# Reading the interface of a minibinder and a bacterial cupin

The target is a bacterial cupin type-2 domain-containing protein: MPKLPSYFGNFPHPPSEKKPVHLTRGSYKMFIYTGTKPYSSDLNYLLASTDQQTTGIYQLAPGSNFDPADIHAGDEVYYVLEGVVHLLNPETGQTEELGPGDAVLIPKGAPHRGYNFSDKAAVILFCIAPRIWDENGPPTGYDGPTRLYKHEGRA

The starting design is an 81-residue minibinder: GRIYPIEVNASDEEMVKVMKKVAKDLVKDFGDEYDASKFNEDELEKELRSGIDEFKAEGLAPENIIFELLIIVLNFLKRLQ

This is the structural model for those sequences.
Amino acid sequence: MPKLPSYFGNFPHPPSEKKPVHLTRGSYKMFIYTGTKPYSSDLNYLLASTDQQTTGIYQLAPGSNFDPADIHAGDEVYYVLEGVVHLLNPETGQTEELGPGDAVLIPKGAPHRGYNFSDKAAVILFCIAPRIWDENGPPTGYDGPTRLYKHEGRA
Amino acid sequence: GRIYPIEVNASDEEMVKVMKKVAKDLVKDFGDEYDASKFNEDELEKELRSGIDEFKAEGLAPENIIFELLIIVLNFLKRLQ
């Protein structure tokens, strides 16, 4: 099979200009994610991914969560645009309830899982630095301290 | 998990194609949860196309249309349980 295009690679690519780049909806890279449980599905659209960071929008369906949890080798900030997300650290049991305008810093190495218990979409802006969603990068899935994995691409 | 790339400006045909693949893969991956013998791909396609028409008429942005179609898939599969 041909190798799937990396949507976790650099874009707009190459980022060679030394002036601001206007990003439009047509330039975003989007993907649907399905987890390891029924109803563990979401939509991501990535605004930009550079050597230094990845920024995107994450939409979590009503009653859904992302599963398994994520873990990153970089720090991440969530900022909630719409709806409510409950964030769980499955190692520590810490939870945070985040509504529109709330944010959370997720330090590198902190596993985290988002839940949407409501009947409305949750929409979250996220930024991760340094960039970690790279086909040659470290695993970003967490299923326990000894079970790290990479997500599979589908076309 | 699985990742399905989709263009923000995907055509109706591409949206339907991707969503049908998502649905088929979910039924395959979670065969203990879903009765695959009840999975009617033509019925799903009809719901997806009706949804596309409805969401466009409501003025939803393209990424929100795609997201609502994913919700249609999930609800469709729930009826197979």

The binder's first strand and the following loop form backbone hydrogen bonds with target M30, I32 and T34. Helix 1 lies against target I32, T34 and the T36–P38 loop, while helix 3 covers a surface that includes target R25, Y39, L43 and Q59–P62.

Nothing here is measured: structures and outcomes alike are computed predictions. Each variant is compared with its parent, the best design so far, and all substitutions are in the binder.

## 1. Y4L, K21R, L74K

Problem: Does the Y4L, K21R, L74K variant bind more tightly than the parent?

Solution: No, it is predicted to bind far less tightly. On the binder's strand, L4 keeps the backbone bond but loses tyrosine's packing against target I32 and T34. On helix 3, K74 adds hydrogen bonds to target Y39, S41 and S64, which may not repay the cost of burying a charge. Binder position 21 makes no lasting contact either way.

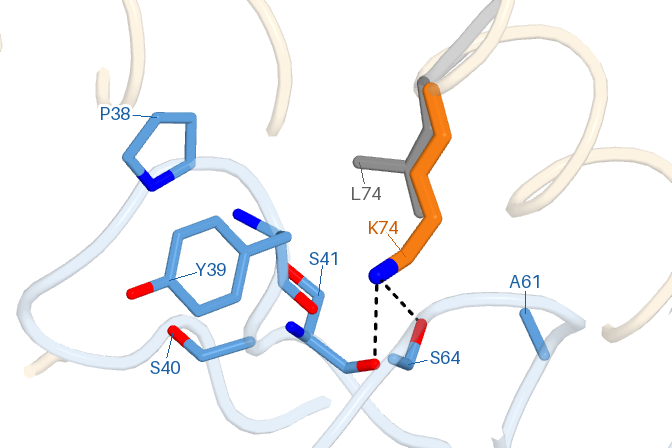
L74K near target Y39, S41 and S64, with the old side chain gray, the new one orange and target residues blue. The close-ups each come from a single predicted structure, whose polar contacts are dashed; the text follows the consensus of the predictions, so the two can differ.

## 2. I3E, P5Y, V18Y

Problem: Is combining I3E, P5Y and V18Y neutral for binding?

Solution: No, it is predicted to be highly detrimental. Binder I3 rests against target Y7, F8 and F31, whereas E3 touches F31 and Y33. This aromatic patch probably suits a carboxylate poorly. The new tyrosines reach target F31 and I32, but binder I6 and V22 lose packing.

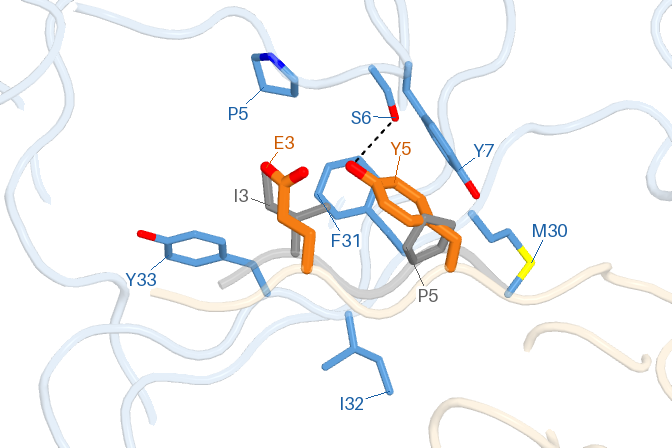
I3E and P5Y beside target Y7, F31 and Y33.

## 3. Y4F, P5Y, I71R

Problem: How is binding affected by Y4F, P5Y and I71R?

Solution: Very negatively, in the prediction. Binder F4 stops packing against target I32, and R71 brings a charge beside target P62. Binder Y5 spreads across target Y7, F8 and F31, and salt bridges form to target E152 and R154, so added contacts need not mean improvement.

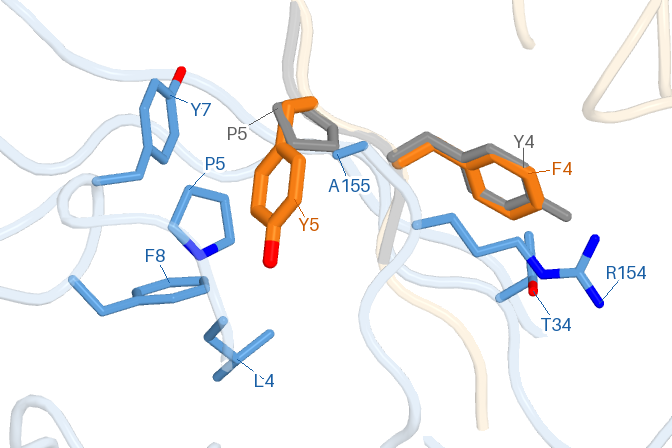
P5Y and Y4F with target Y7, F8, T34 and R154.

## 4. I3V, Y4V, Y34F

Problem: Were the binder to carry I3V, Y4V and Y34F, how would it fare?

Solution: Worse than the parent, by prediction. Valine suits strands but seems too short here: V3 loses target Y7 and F8, and V4 keeps only its backbone bond. In a binder loop, F34 gives up faint contact with target P38 and Y39.

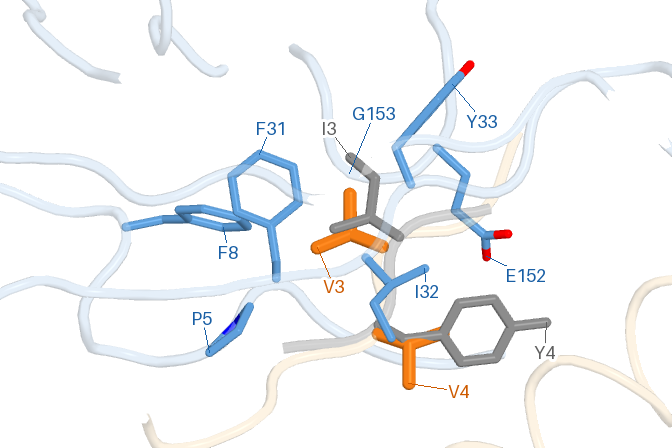
I3V and Y4V near target F8, F31 and I32.

## 5. M19Y, F30Y, I71F

Problem: Does the M19Y, F30Y, I71F variant bind more tightly than the parent?

Solution: No, its computed binding is weaker. On helix 1, Y19 still meets target I32, while Y30 hydrogen-bonds to the backbone of target G35 and T36 but leaves P38. Binder F71 gains target A61 as binder F67 loses it, suggesting that the neighboring rings compete for room.

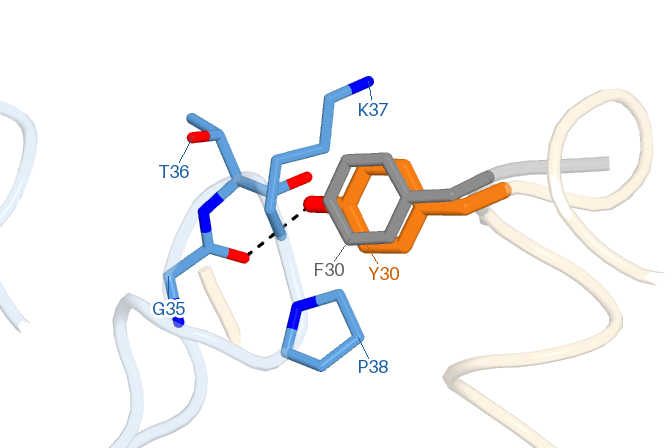
F30Y beside target G35, T36, K37 and P38.

## 6. I3V, I6F, L74E

Problem: Is combining I3V, I6F and L74E neutral for binding?

Solution: No, it is modelled as detrimental. Binder F6 reaches beyond target M30 to F31, I32 and L43, but V3 again loses target F8. Binder E74 trades packing against target S41 for a hydrogen bond, and binder I71 leaves target P62. These losses may outweigh the ring's gains.

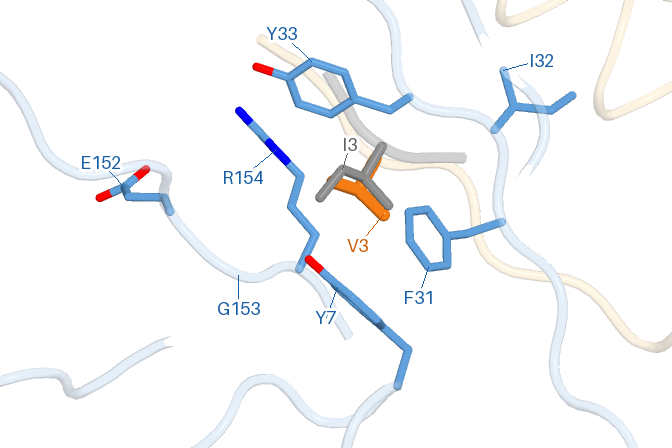
I3V among target Y7, F31 and Y33.

## 7. R2S, F30V, F67L

Problem: How is binding affected by R2S, F30V and F67L?

Solution: Negatively, according to the prediction. Binder S2 preserves the backbone bond to target T34. The smaller hydrophobic residues are likelier causes: V30 loses target T36 and P38, and L67, on helix 3, loses target L60, A61 and A121.

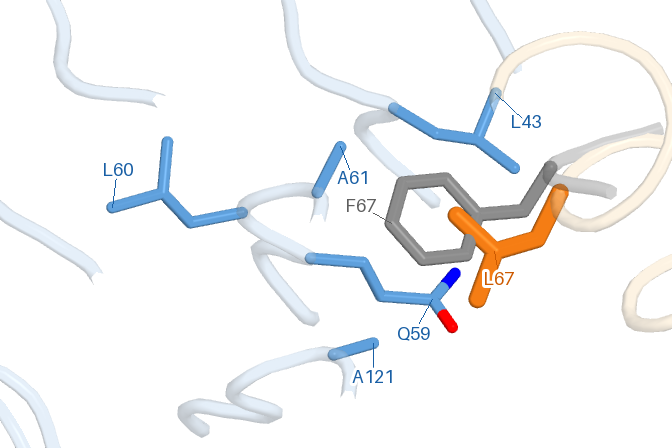
F67L with target L43, Q59, L60, A61 and A121.

## 8. Y4E, F67K, K78S

Problem: Were the binder to carry Y4E, F67K and K78S, how would it fare?

Solution: It is expected to do far worse than the parent. Binder E4 loses packing against target I32 and T34, K67 retains only target Q59 and A121, and S78 lets go of target Y39. Charged side chains appear to be poor replacements for rings on these largely nonpolar surfaces.

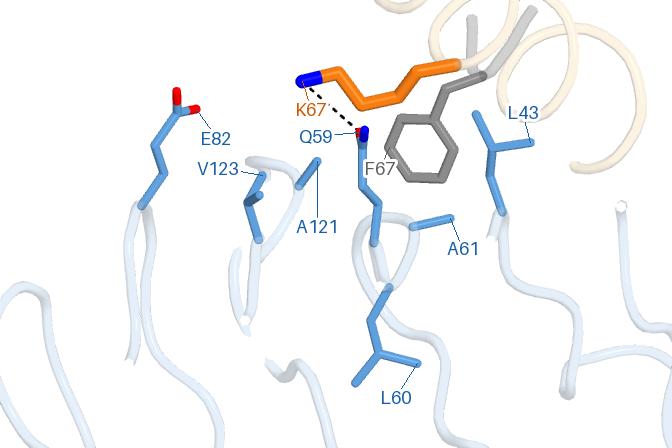
F67K near target L43, Q59 and A121.

## 9. R2Q, I66N, F67V, L70R

Problem: Does the R2Q, I66N, F67V, L70R variant bind more tightly than the parent?

Solution: No, predicted binding is far weaker. The binder cannot be placed reliably, so its new contacts are unknown. In the parent, binder I66, F67 and L70 together cover target M30, I32 and L43. Shrinking this helix face and making it polar plausibly removes a hydrophobic anchor.

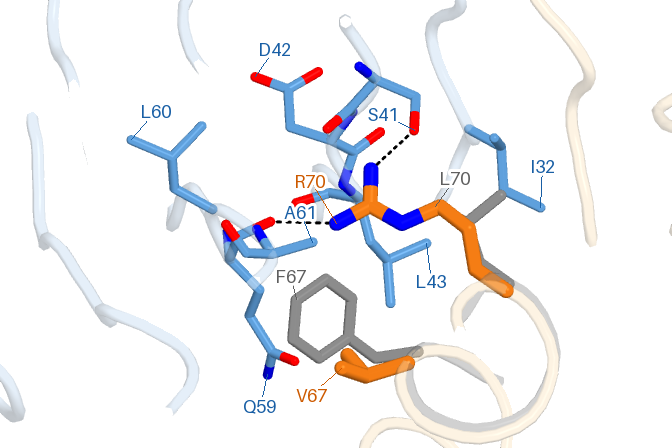
L70R and F67V with target I32, D42 and L43.

## 10. R2L, Y4F, L70I

Problem: Is combining R2L, Y4F and L70I neutral for binding?

Solution: No, the computed effect is detrimental. The strand's backbone bonds survive, but F4 loses packing against target I32 and T34. Binder I70, branched nearer its backbone, shifts from target S41 and D42 to L43, while binder I66 loses target M30. Shape seems to matter even when chemistry is conserved.

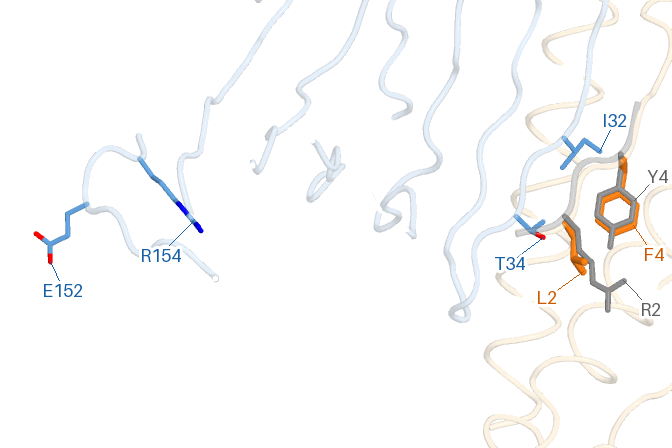
Y4F and R2L near target I32, T34 and E152.

## 11. P5M, E33D, E63Y, N64D

Problem: How is binding affected by P5M, E33D, E63Y and N64D?

Solution: Positively, in the prediction, and this variant becomes the parent. On helix 3, D64 takes over the salt bridge to target R25 from binder E63, while Y63 lies against target R25 and M30. Binder M5 adds target F31, and D33 keeps target P38. Giving the arginine both a ring and a countercharge may help, though no substitution is tested alone.

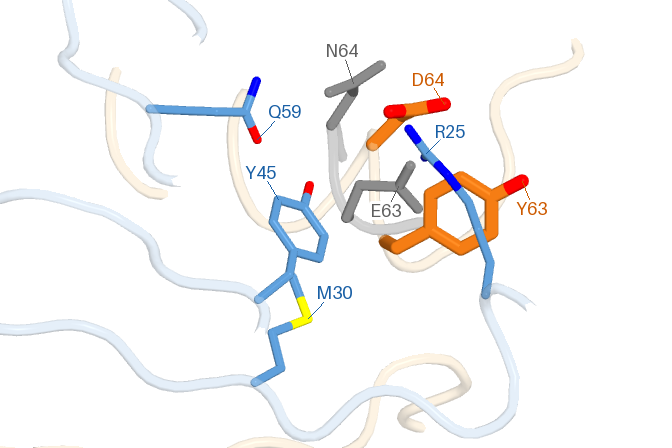
E63Y and N64D with target R25, M30 and Y45.

## 12. M5D, V8E, F67A, K78W

Problem: Were the binder to carry M5D, V8E, F67A and K78W, how would it fare?

Solution: It is predicted to trail the new parent. Binder E8 gains a salt bridge to target R25, and W78 keeps target Y39. However, D5 exchanges its packing for a hydrogen bond to target Y7, and A67 only grazes the target. The lost nonpolar contact probably dominates.

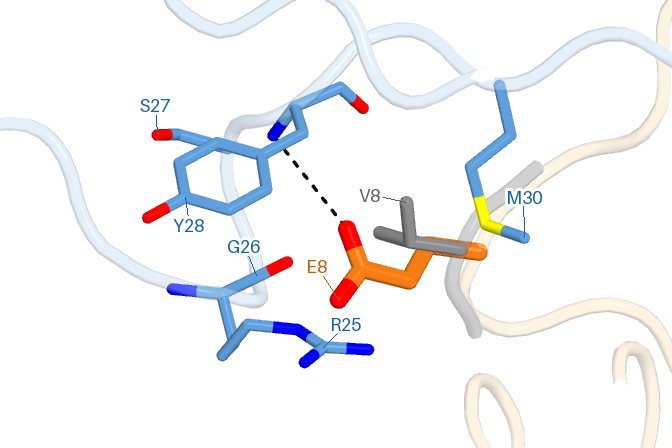
V8E beside target R25, G26, Y28 and M30.

## 13. R2K, M19L, F30L

Problem: Does the R2K, M19L, F30L variant bind more tightly than the parent?

Solution: Yes, it is predicted to bind more tightly, and it becomes the parent. All three positions keep their partners, with L30 spanning target T36, K37 and P38 as valine does not. Elsewhere, binder L70 gains packing at target S41 and D42, and binder N75 hydrogen-bonds to target Y39 as binder K78 withdraws. The contacts do not single out a cause.

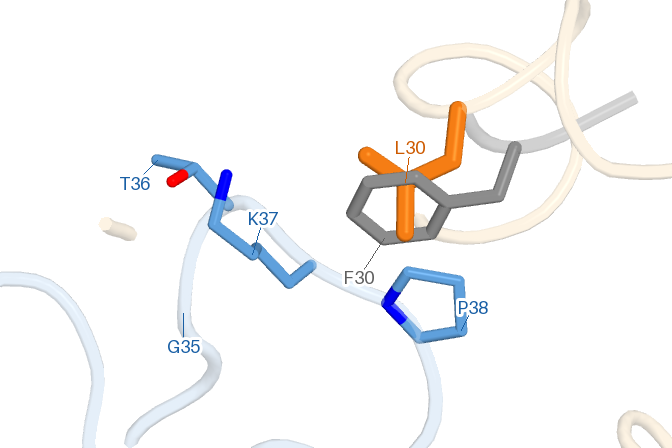
F30L beside target T36, K37 and P38.

## 14. K2G, M5L, L30H, F67V

Problem: Is combining K2G, M5L, L30H and F67V neutral for binding?

Solution: No, it is modelled as strongly detrimental. Binder H30 holds only target T36, and V67 only target L43 and Q59, so both helices lose coverage. Binder L5 moves from target F31 to F8. Binder G2 still bonds to target T34, although glycine may loosen the strand.

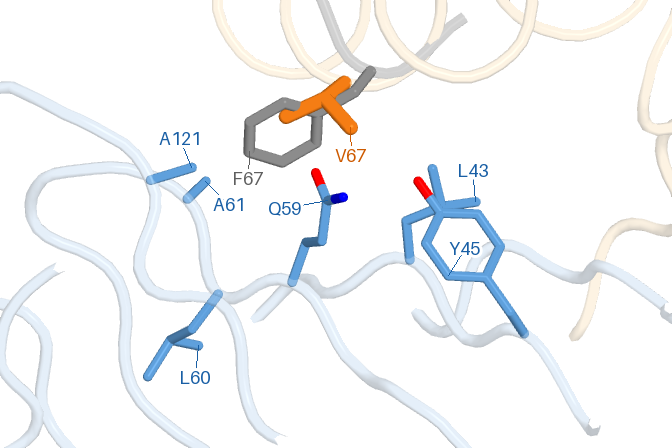
F67V with target L43, Q59, A61 and A121.

## 15. I6K, Y63T, F67V

Problem: How is binding affected by I6K, Y63T and F67V?

Solution: Very negatively, by prediction, and no dependable arrangement of the complex emerges. In the parent, I6 covers target M30, Y63 meets target R25, and F67 spans target L43 to A121. Disturbing all these patches together may leave too little to hold the binder.

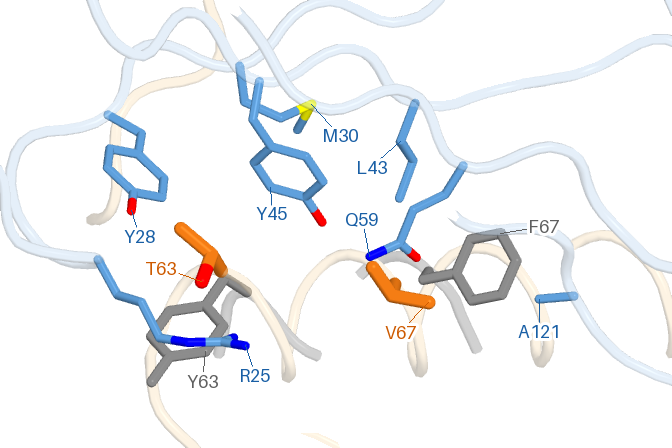
F67V and Y63T with target R25, L43, Y45 and Q59.

## 16. Y4R, I6L, I66L

Problem: Were the binder to carry Y4R, I6L and I66L, how would it fare?

Solution: It is expected to do worse than the parent. Backbone pairing persists, but R4 loses target T34, and neither new leucine packs against target M30. Helix 1 contacts also shift, with binder L30 leaving target T36 and K37. Isoleucine's shape may fit the methionine better.

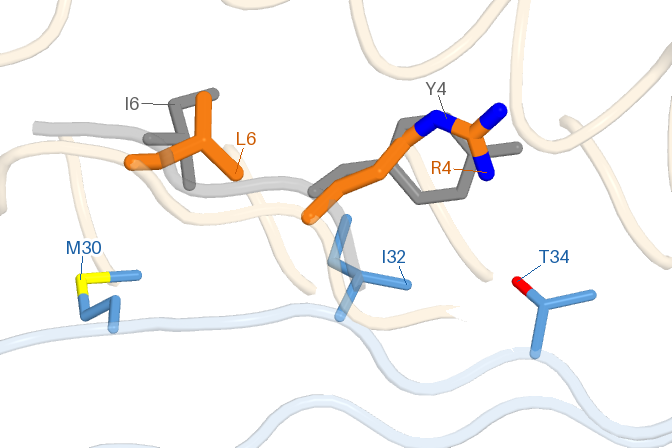
Y4R and I6L along target M30, I32 and T34.

## 17. M5F, L19M, K28E, F67L

Problem: Does the M5F, L19M, K28E, F67L variant bind more tightly than the parent?

Solution: No, modelled binding is weaker. Binder F5 and M19 keep target F31 and I32 respectively, and E28 has no stable partner. Binder L67 again misses target L60, A61 and A121, a plausible cause. Contact with target Y39 also passes from binder L74 and N75 to K78 and Q81.

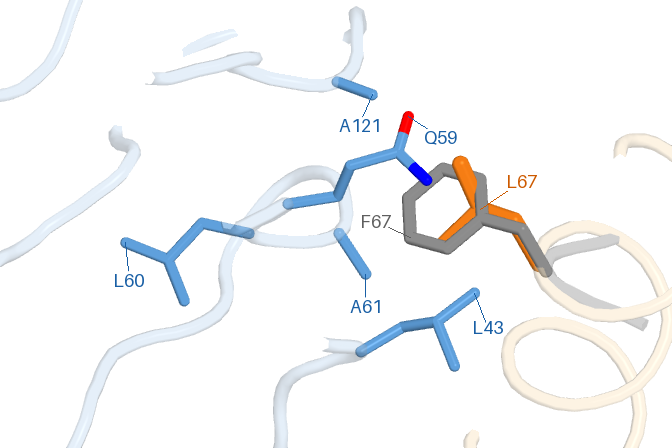
F67L among target L43, Q59, L60, A61 and A121.

## What this target wants

The best design is variant 13, predicted to bind far better than the start. It carries R2K, P5M, M19L, F30L, E33D, E63Y and N64D: GKIYMIEVNASDEEMVKVLKKVAKDLVKDLGDDYDASKFNEDELEKELRSGIDEFKAEGLAPYDIIFELLIIVLNFLKRLQ

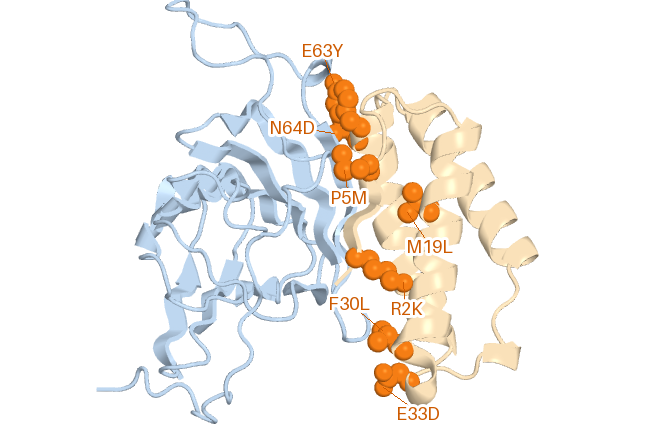
The final complex, with the target pale blue, the binder pale orange and side chains that differ from the start as orange spheres.

Because substitutions always come in groups, preferences at single positions are inferences. The predictions favor backbone pairing from binder positions 2, 4 and 6 to target T34, I32 and M30, supported by isoleucine at 3 and 6 and tyrosine at 4. On helix 1, leucine suits position 19 against target I32 and position 30 across target T36–P38.

On helix 3, they favor a hydrophobic face of I66, F67, L70, I71 and L74, with the phenylalanine reaching target L43, Q59–A61 and A121. Polar partners fit at the edges: binder Y63 and D64 beside target R25, and binder N75 beside target Y39.

The predictions argue against shortening binder I3, replacing binder Y4 or F67, and putting charges on the hydrophobic face, even where they bring new hydrogen bonds.